Substitutions in a minibinder against CueR

A surface that mixes arginines and lysines with exposed aromatic rings asks two things of a binder: it must accommodate charged groups that are comfortable in water, and it must cover the nonpolar faces beside them. This is the problem at a largely helical site on the HTH-type transcriptional regulator CueR from Gammaproteobacteria. All structures and outcomes here come from a structural model, so they are plausible predictions that no measurement has verified.

The target sequence is: MNISEVAKLTGLTAKTIRFYEDKCVISPPFRAENGYRQYSEKHIDELHLIRRSRLVGFTLDESKELLDFSRDPKRRSADVKAKAEQKLVEIDEKIKELLEMKQTLEVLTKQCPGDEGANCPIIEGLCKHD

The starting minibinder, 78 residues long, is: SSPRMRRLIRLMRQLRAVAANGGPEYAPEVAALGDQVLDTIDEIEDHGDPVDDRLVDRYEREALRIMEDNGLFEYIMQ

Modelled complex:
């Protein structure tokens, strides 16, 4: 399977897949005699794990760690659970921050006349020192 | 050499030249040229062009490094 087929299958861009190889996040693909990349089901499974972990908010380094655990026959589910619990704390903190930002913009937007005039409560509100 | 290989060489020169300016104001142009380099490499592989694969691999690594050095790490991973 070539890189274009893998990109379609995984929902990643070829640019992203090349970058993951460059950063040694995934196992390097095999090279045909012409030098072109050839991917196996193992590579597809690695790319799906990375993509899914990235979607839930793991960094690239954290996603690589999860991939390393997936290959480790001595892995403990407690170690993976601990990483997931820490990520949930980070996600809760971000949700709180996003809700505060949303509330701020809702207030400012409600005050804005939305006309052609120069008076802009949104800009003024964002420029204010608390 | 193939028309796609000639285009790749030209795009790499342009990418290097823009990146040499430095500064965050050049990041959009670096992203556009970097994308064109990587897209041209994809086309070479898709068409099976007979190319110097070691040179193509060097250009790929260089383009990715230039983009990362110009603050495009998250852009690459989209």

Every substitution is in the binder. Each variant is built on and compared with the current lead, initially the starting design, and substitutions carry forward only when the variant ranks higher.

Glu60Phe, in helix 3, ranks far lower. The glutamate lies against the target's Arg18 and forms salt bridges with it and Arg37. With phenylalanine, the binder has no reliable modelled placement, plausibly because a bulky, uncharged ring fits poorly between the arginines.

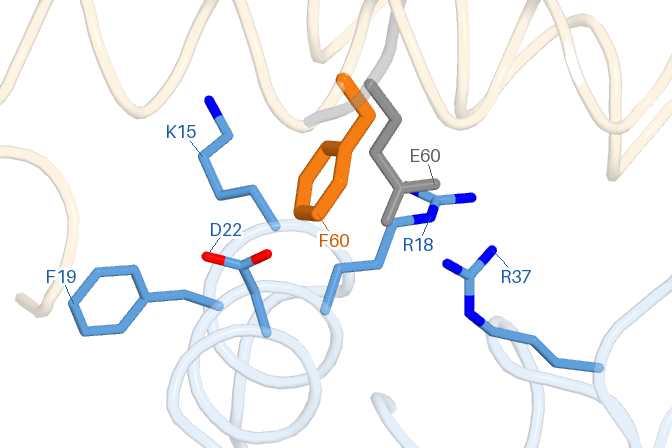
Glu60Phe near target Arg18 and Arg37, with the old side chain in gray, the new one in orange and target residues in blue. Only one of the repeated predictions is pictured each time, with dashes for its possible hydrogen bonds; the text counts only contacts that most of the models share.

Glu60Asn/Phe73Val leaves predicted affinity about unchanged. Asn60 still touches the target's Arg18 but loses both salt bridges, while binder Asp57 picks up Arg37 and may compensate. In helix 4, Val73 keeps contact with target Phe19 but lacks the ring's reach to target Leu60.

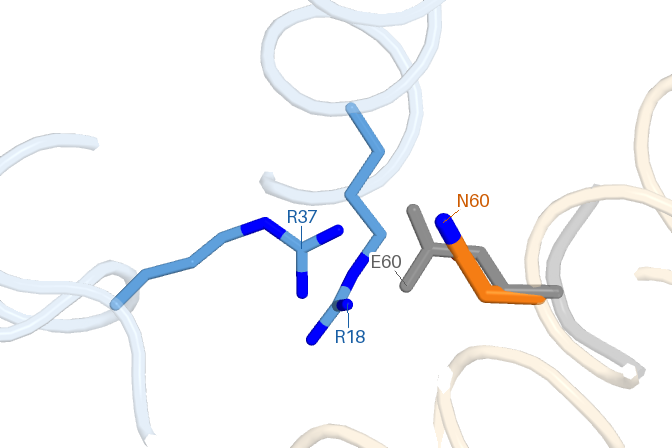
Glu60Asn beside target Arg18 and Arg37.

Glu68Met, in helix 3, ranks level with the current lead. Methionine gives up a salt bridge to the target's Lys23, stays against Phe19 and adds Asp22. Contacts elsewhere are both gained and lost, so the changes may simply cancel.

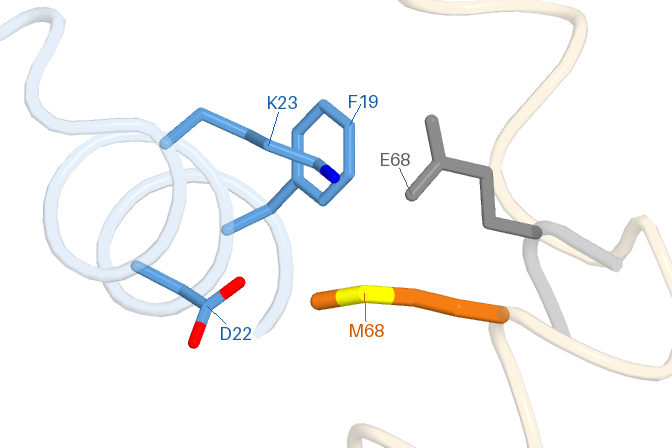
Glu68Met with target Phe19, Asp22 and Lys23.

Asp57Trp is computed to be unfavorable. This helix 3 aspartate pairs with Arg31 on a target strand. Tryptophan rests against the same arginine, but that contact apparently cannot replace a complementary charge.

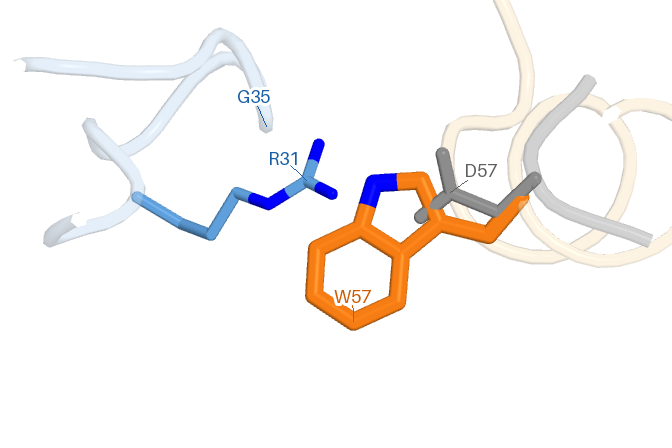
Asp57Trp near target Arg31 and Gly35.

With Ile41Tyr, in helix 2, predicted affinity decreases. Isoleucine only grazes the target's Arg18, whereas tyrosine lies against it. The added contact does not explain the decline.

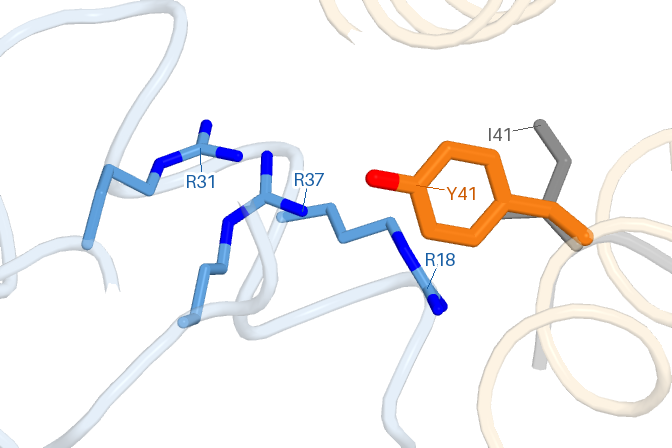
Ile41Tyr with target Arg18, Arg31 and Arg37.

Gly48Gln ranks higher and becomes the current lead. In the loop between helices 2 and 3, glycine hardly reaches the target's Tyr36, while glutamine supplies a side chain to lay against it. Binder Ile44 also trades a backbone hydrogen bond to that tyrosine for packing. Better coverage of the ring probably outweighs losses elsewhere, including the salt bridge from binder Glu74 to target Arg54.

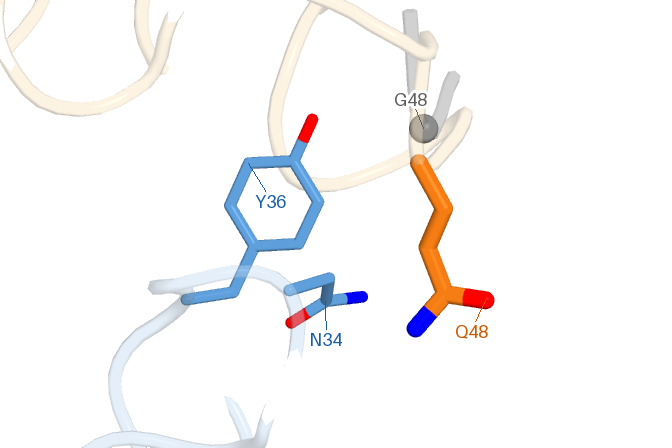
Gly48Gln beside target Asn34 and Tyr36.

Gln48Gly/Phe73Leu ranks lower. Restoring glycine removes the side chain from the target's Tyr36, and Leu73 keeps target Phe19 but loses Lys15, which the phenylalanine touches in the current lead. The reversion alone could account for the decline, so leucine's own effect is uncertain.

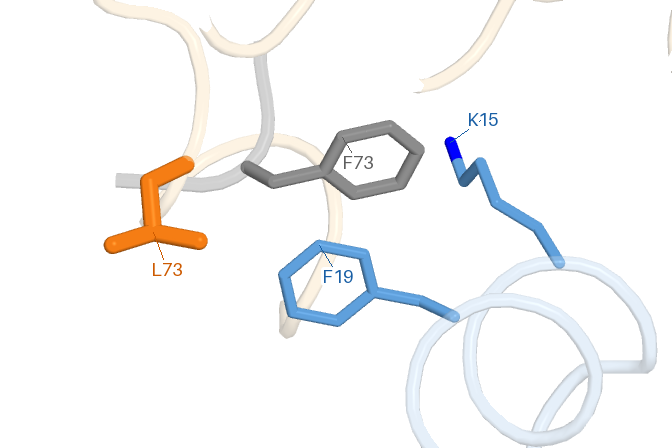
Phe73Leu with target Lys15 and Phe19.

Phe73Arg is computed to be strongly unfavorable. Phenylalanine sits against the target's Lys15 and Phe19, and the variant yields no dependable complex. A positive charge beside a lysine, in place of a nonpolar contact, is a likely cause.

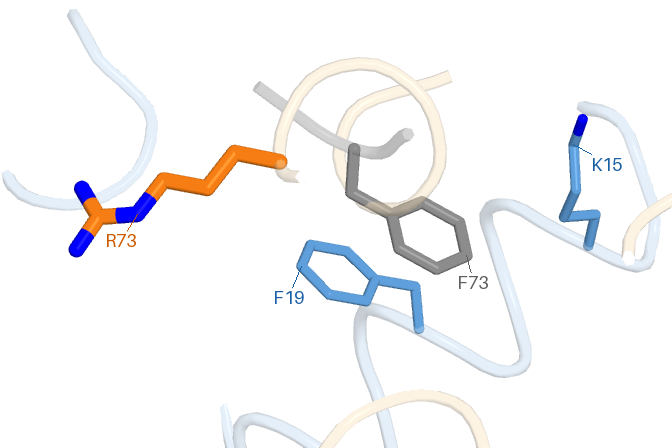
Phe73Arg laid onto the earlier design's pose, near target Lys15 and Phe19.

Predicted affinity decreases sharply with Ile76Asp. The helix 4 isoleucine nestles against the target's Thr16, Phe19 and Tyr20, and its backbone hydrogen-bonds to Arg54. Aspartate holds no lasting contact, and neighboring binder Met77 comes off Phe19. A short carboxylate is costly to remove from water and probably cannot settle on this aromatic patch.

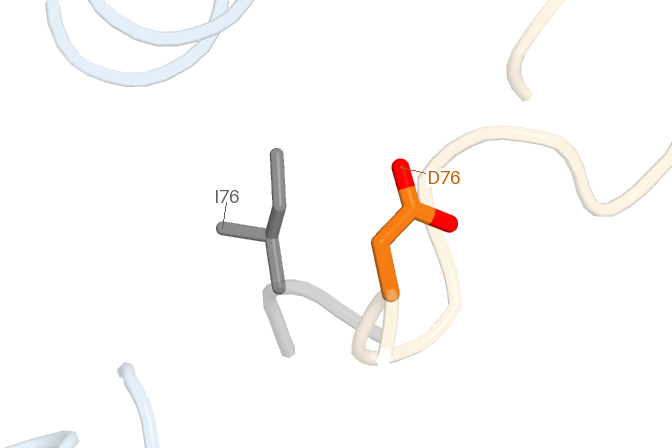
Ile76Asp, with the old binder laid onto the new pose and no target residue close enough to draw.

Asp53Met is computed to be favorable and joins Gln48 in the current lead. Early in helix 3, aspartate touches only the target's Gly35, while methionine extends to Tyr36 as well. Its flexible, nonpolar chain seems well suited to covering that ring. Distant shifts may contribute too, as binder Leu64 regains target Phe19 and binder Glu74 regains target Arg54.

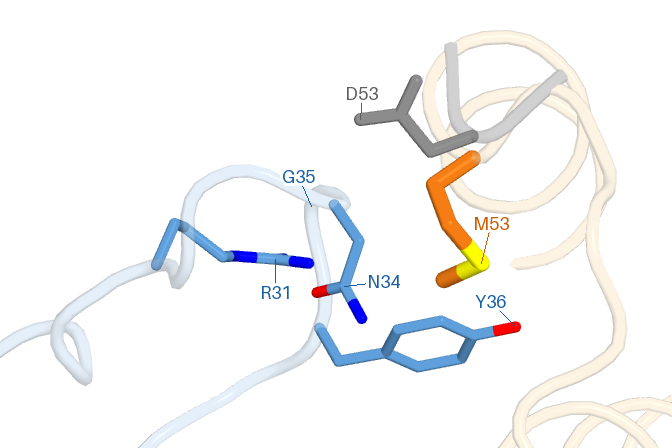
Asp53Met near target Asn34, Gly35 and Tyr36.

Asp35Ala/Asp57Pro ranks far lower. Salt bridges disappear from helix 2 to the target's Lys15 and from helix 3 to its Arg31, although binder Asp39 takes over the lysine. Proline makes no persistent contact and, lacking a backbone amide hydrogen, may also distort helix 3. The two effects cannot be separated here.

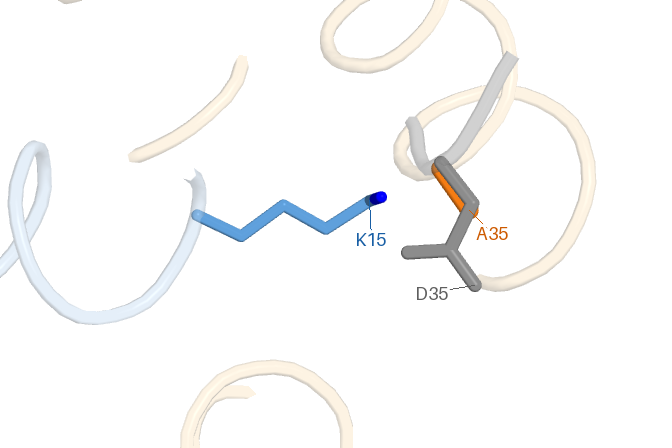
Asp35Ala beside target Lys15.

For Ile41Met/Leu64Phe, predicted affinity decreases. Position 41 still only brushes the target's Arg18, and Phe64 in helix 3 meets target Arg18, Phe19 and Asp22, just as leucine does. Binder helix 2 gains contacts while Glu74 and Met77 lose target Arg54. The larger ring might shift the binder, but neither substitution is tested alone.

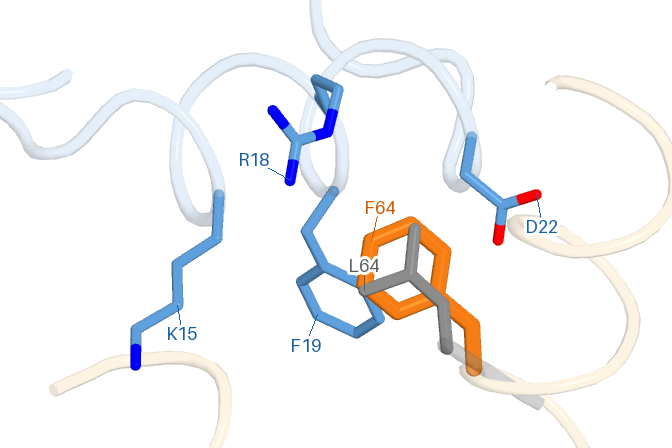
Leu64Phe with target Arg18, Phe19 and Asp22.

With Asp42Thr/Phe73Val, predicted affinity increases, and both substitutions enter the current lead. In helix 2, Thr42 replaces a salt bridge to the target's Arg18 with a hydrogen bond. Binder Ile41 now settles against that arginine, and binder Asp46 gains a hydrogen bond to target Asn2. Val73 again keeps target Phe19 and gives up Leu60. A closer fit along helix 2 is a reasonable inference, though the gain belongs to the pair.

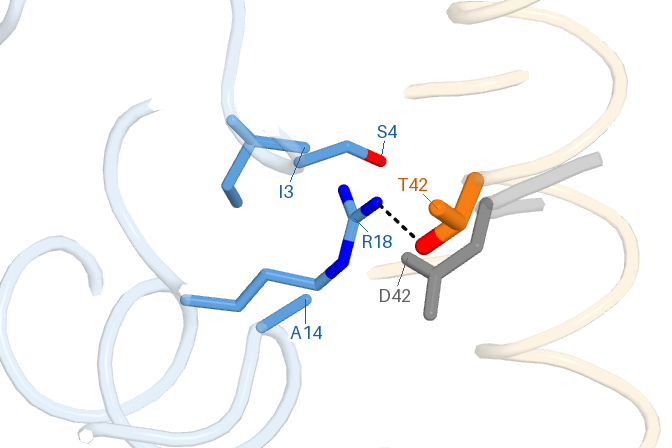
Asp42Thr near target Ile3, Ser4, Ala14 and Arg18.

Leu38Trp/Thr42Phe, both in helix 2, is computed to be unfavorable. Trp38 keeps leucine's contact with the target's Lys15, and Phe42 spreads over target Ile3, Ala14, Lys15 and Arg18. However, threonine's hydrogen bond goes, along with the contacts just gained by binder Ile41 and Asp46. The extra bulk seems to disrupt a more specific fit.

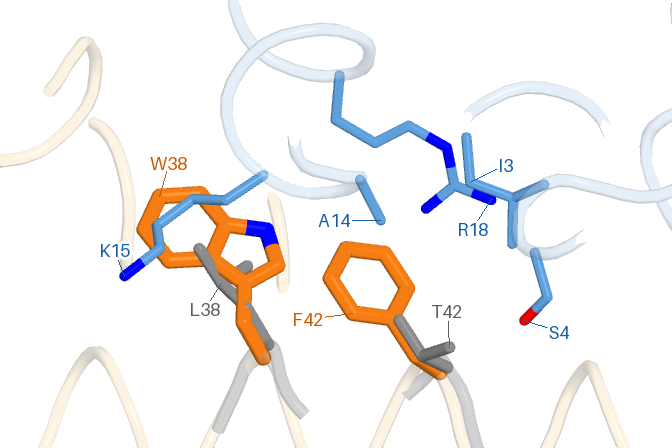
Leu38Trp/Thr42Phe with target Ile3, Ala14, Lys15 and Arg18.

Pro50Val makes little difference to the ranking. The loop proline only skims the target's Tyr36 and valine makes no sustained contact, so there seems to be little to lose.

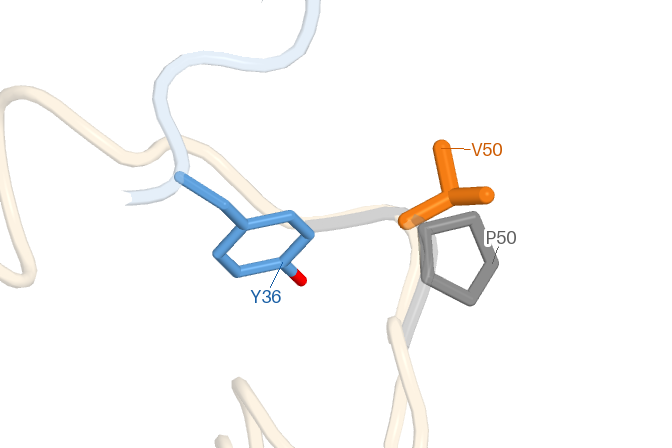
Pro50Val near target Tyr36.

Glu74Gly, in helix 4, is computed to be roughly neutral. In the current lead the glutamate scarcely reaches the target's Arg54, and glycine has no stable partner. The salt bridge that comes and goes in earlier variants appears dispensable here.

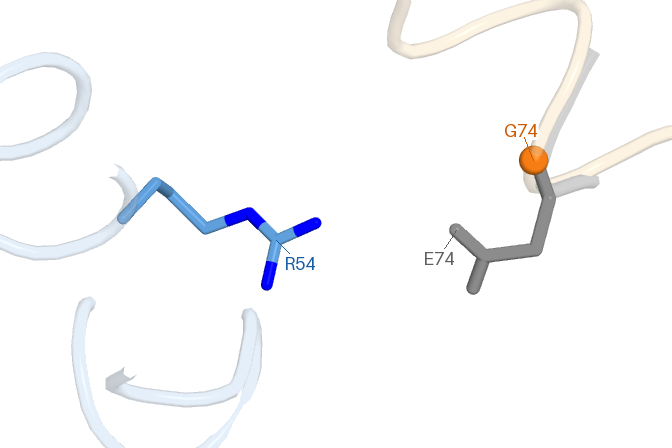
Glu74Gly near target Arg54.

Predicted affinity holds about steady with Met77Gln, also in helix 4. Glutamine, similar in length to methionine, preserves the packing against the target's Phe19 and Tyr20 and adds a hydrogen bond to Arg54. That bond may only repay the cost of partly burying an amide.

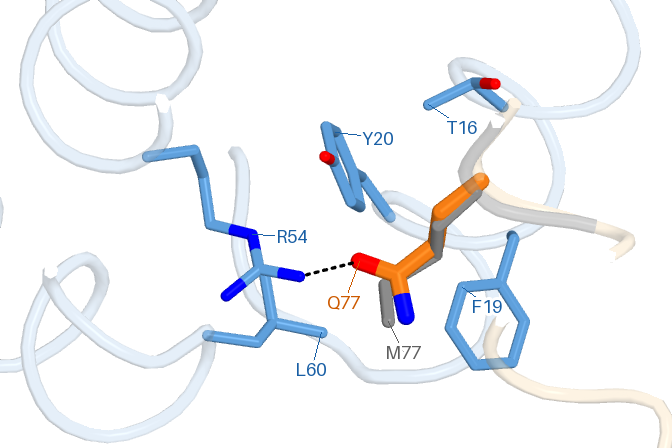
Met77Gln with target Phe19, Tyr20 and Arg54.

Asp49Glu/Met53Tyr ranks about the same as the current lead. Loop residue 49 hydrogen-bonds to the target's Tyr36 through its backbone, and the bond survives the longer side chain. Tyr53 keeps target Gly35 and exchanges Tyr36 for Asn34, perhaps an even trade.

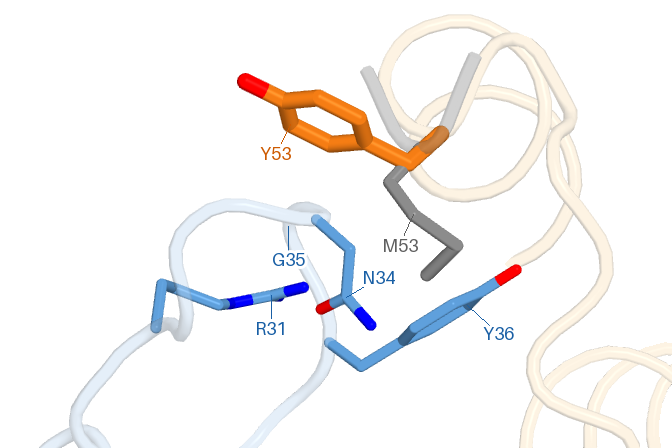
Met53Tyr near target Asn34, Gly35 and Tyr36.

The best design overall carries Asp42Thr/Gly48Gln/Asp53Met/Phe73Val and ranks far higher than the start. Its modelled interface is confident, and its sequence is: SSPRMRRLIRLMRQLRAVAANGGPEYAPEVAALGDQVLDTITEIEDHQDPVDMRLVDRYEREALRIMEDNGLVEYIMQ

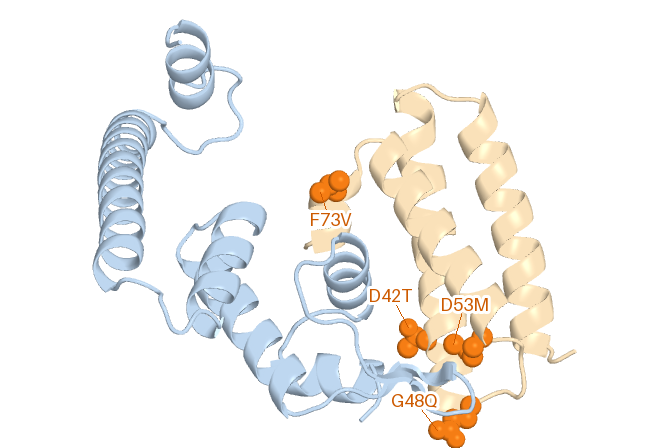
The final complex, with the target in pale blue, the binder in pale orange and side chains that differ from the start as orange spheres.

The predictions favor a binder that meets CueR's basic residues with compact acidic or polar side chains. Binder Asp57 pairs with target Arg31, Glu60 with Arg18 and Arg37, and Asp35 with Lys15. Binder Thr42 hydrogen-bonds to Arg18 and is favored together with Val73, a substitution alongside which Asn60 is also tolerated, so not every partner needs a charge.

The target's aromatic residues are best covered. Binder Gln48 and Met53 do this at target Tyr36, while nonpolar Leu64, Val73, Ile76 and Met77 gather around target Phe19. Binder positions 50, 68 and 74 show some latitude, and 77 accepts glutamine. The predictions argue against arginine at 73, aspartate at 76 and large aromatic rings at 41, 57 or 60. They also disfavor the pairs Leu38Trp/Thr42Phe, Ile41Met/Leu64Phe and especially Asp35Ala/Asp57Pro, which removes acidic partners and puts a proline in an interface helix.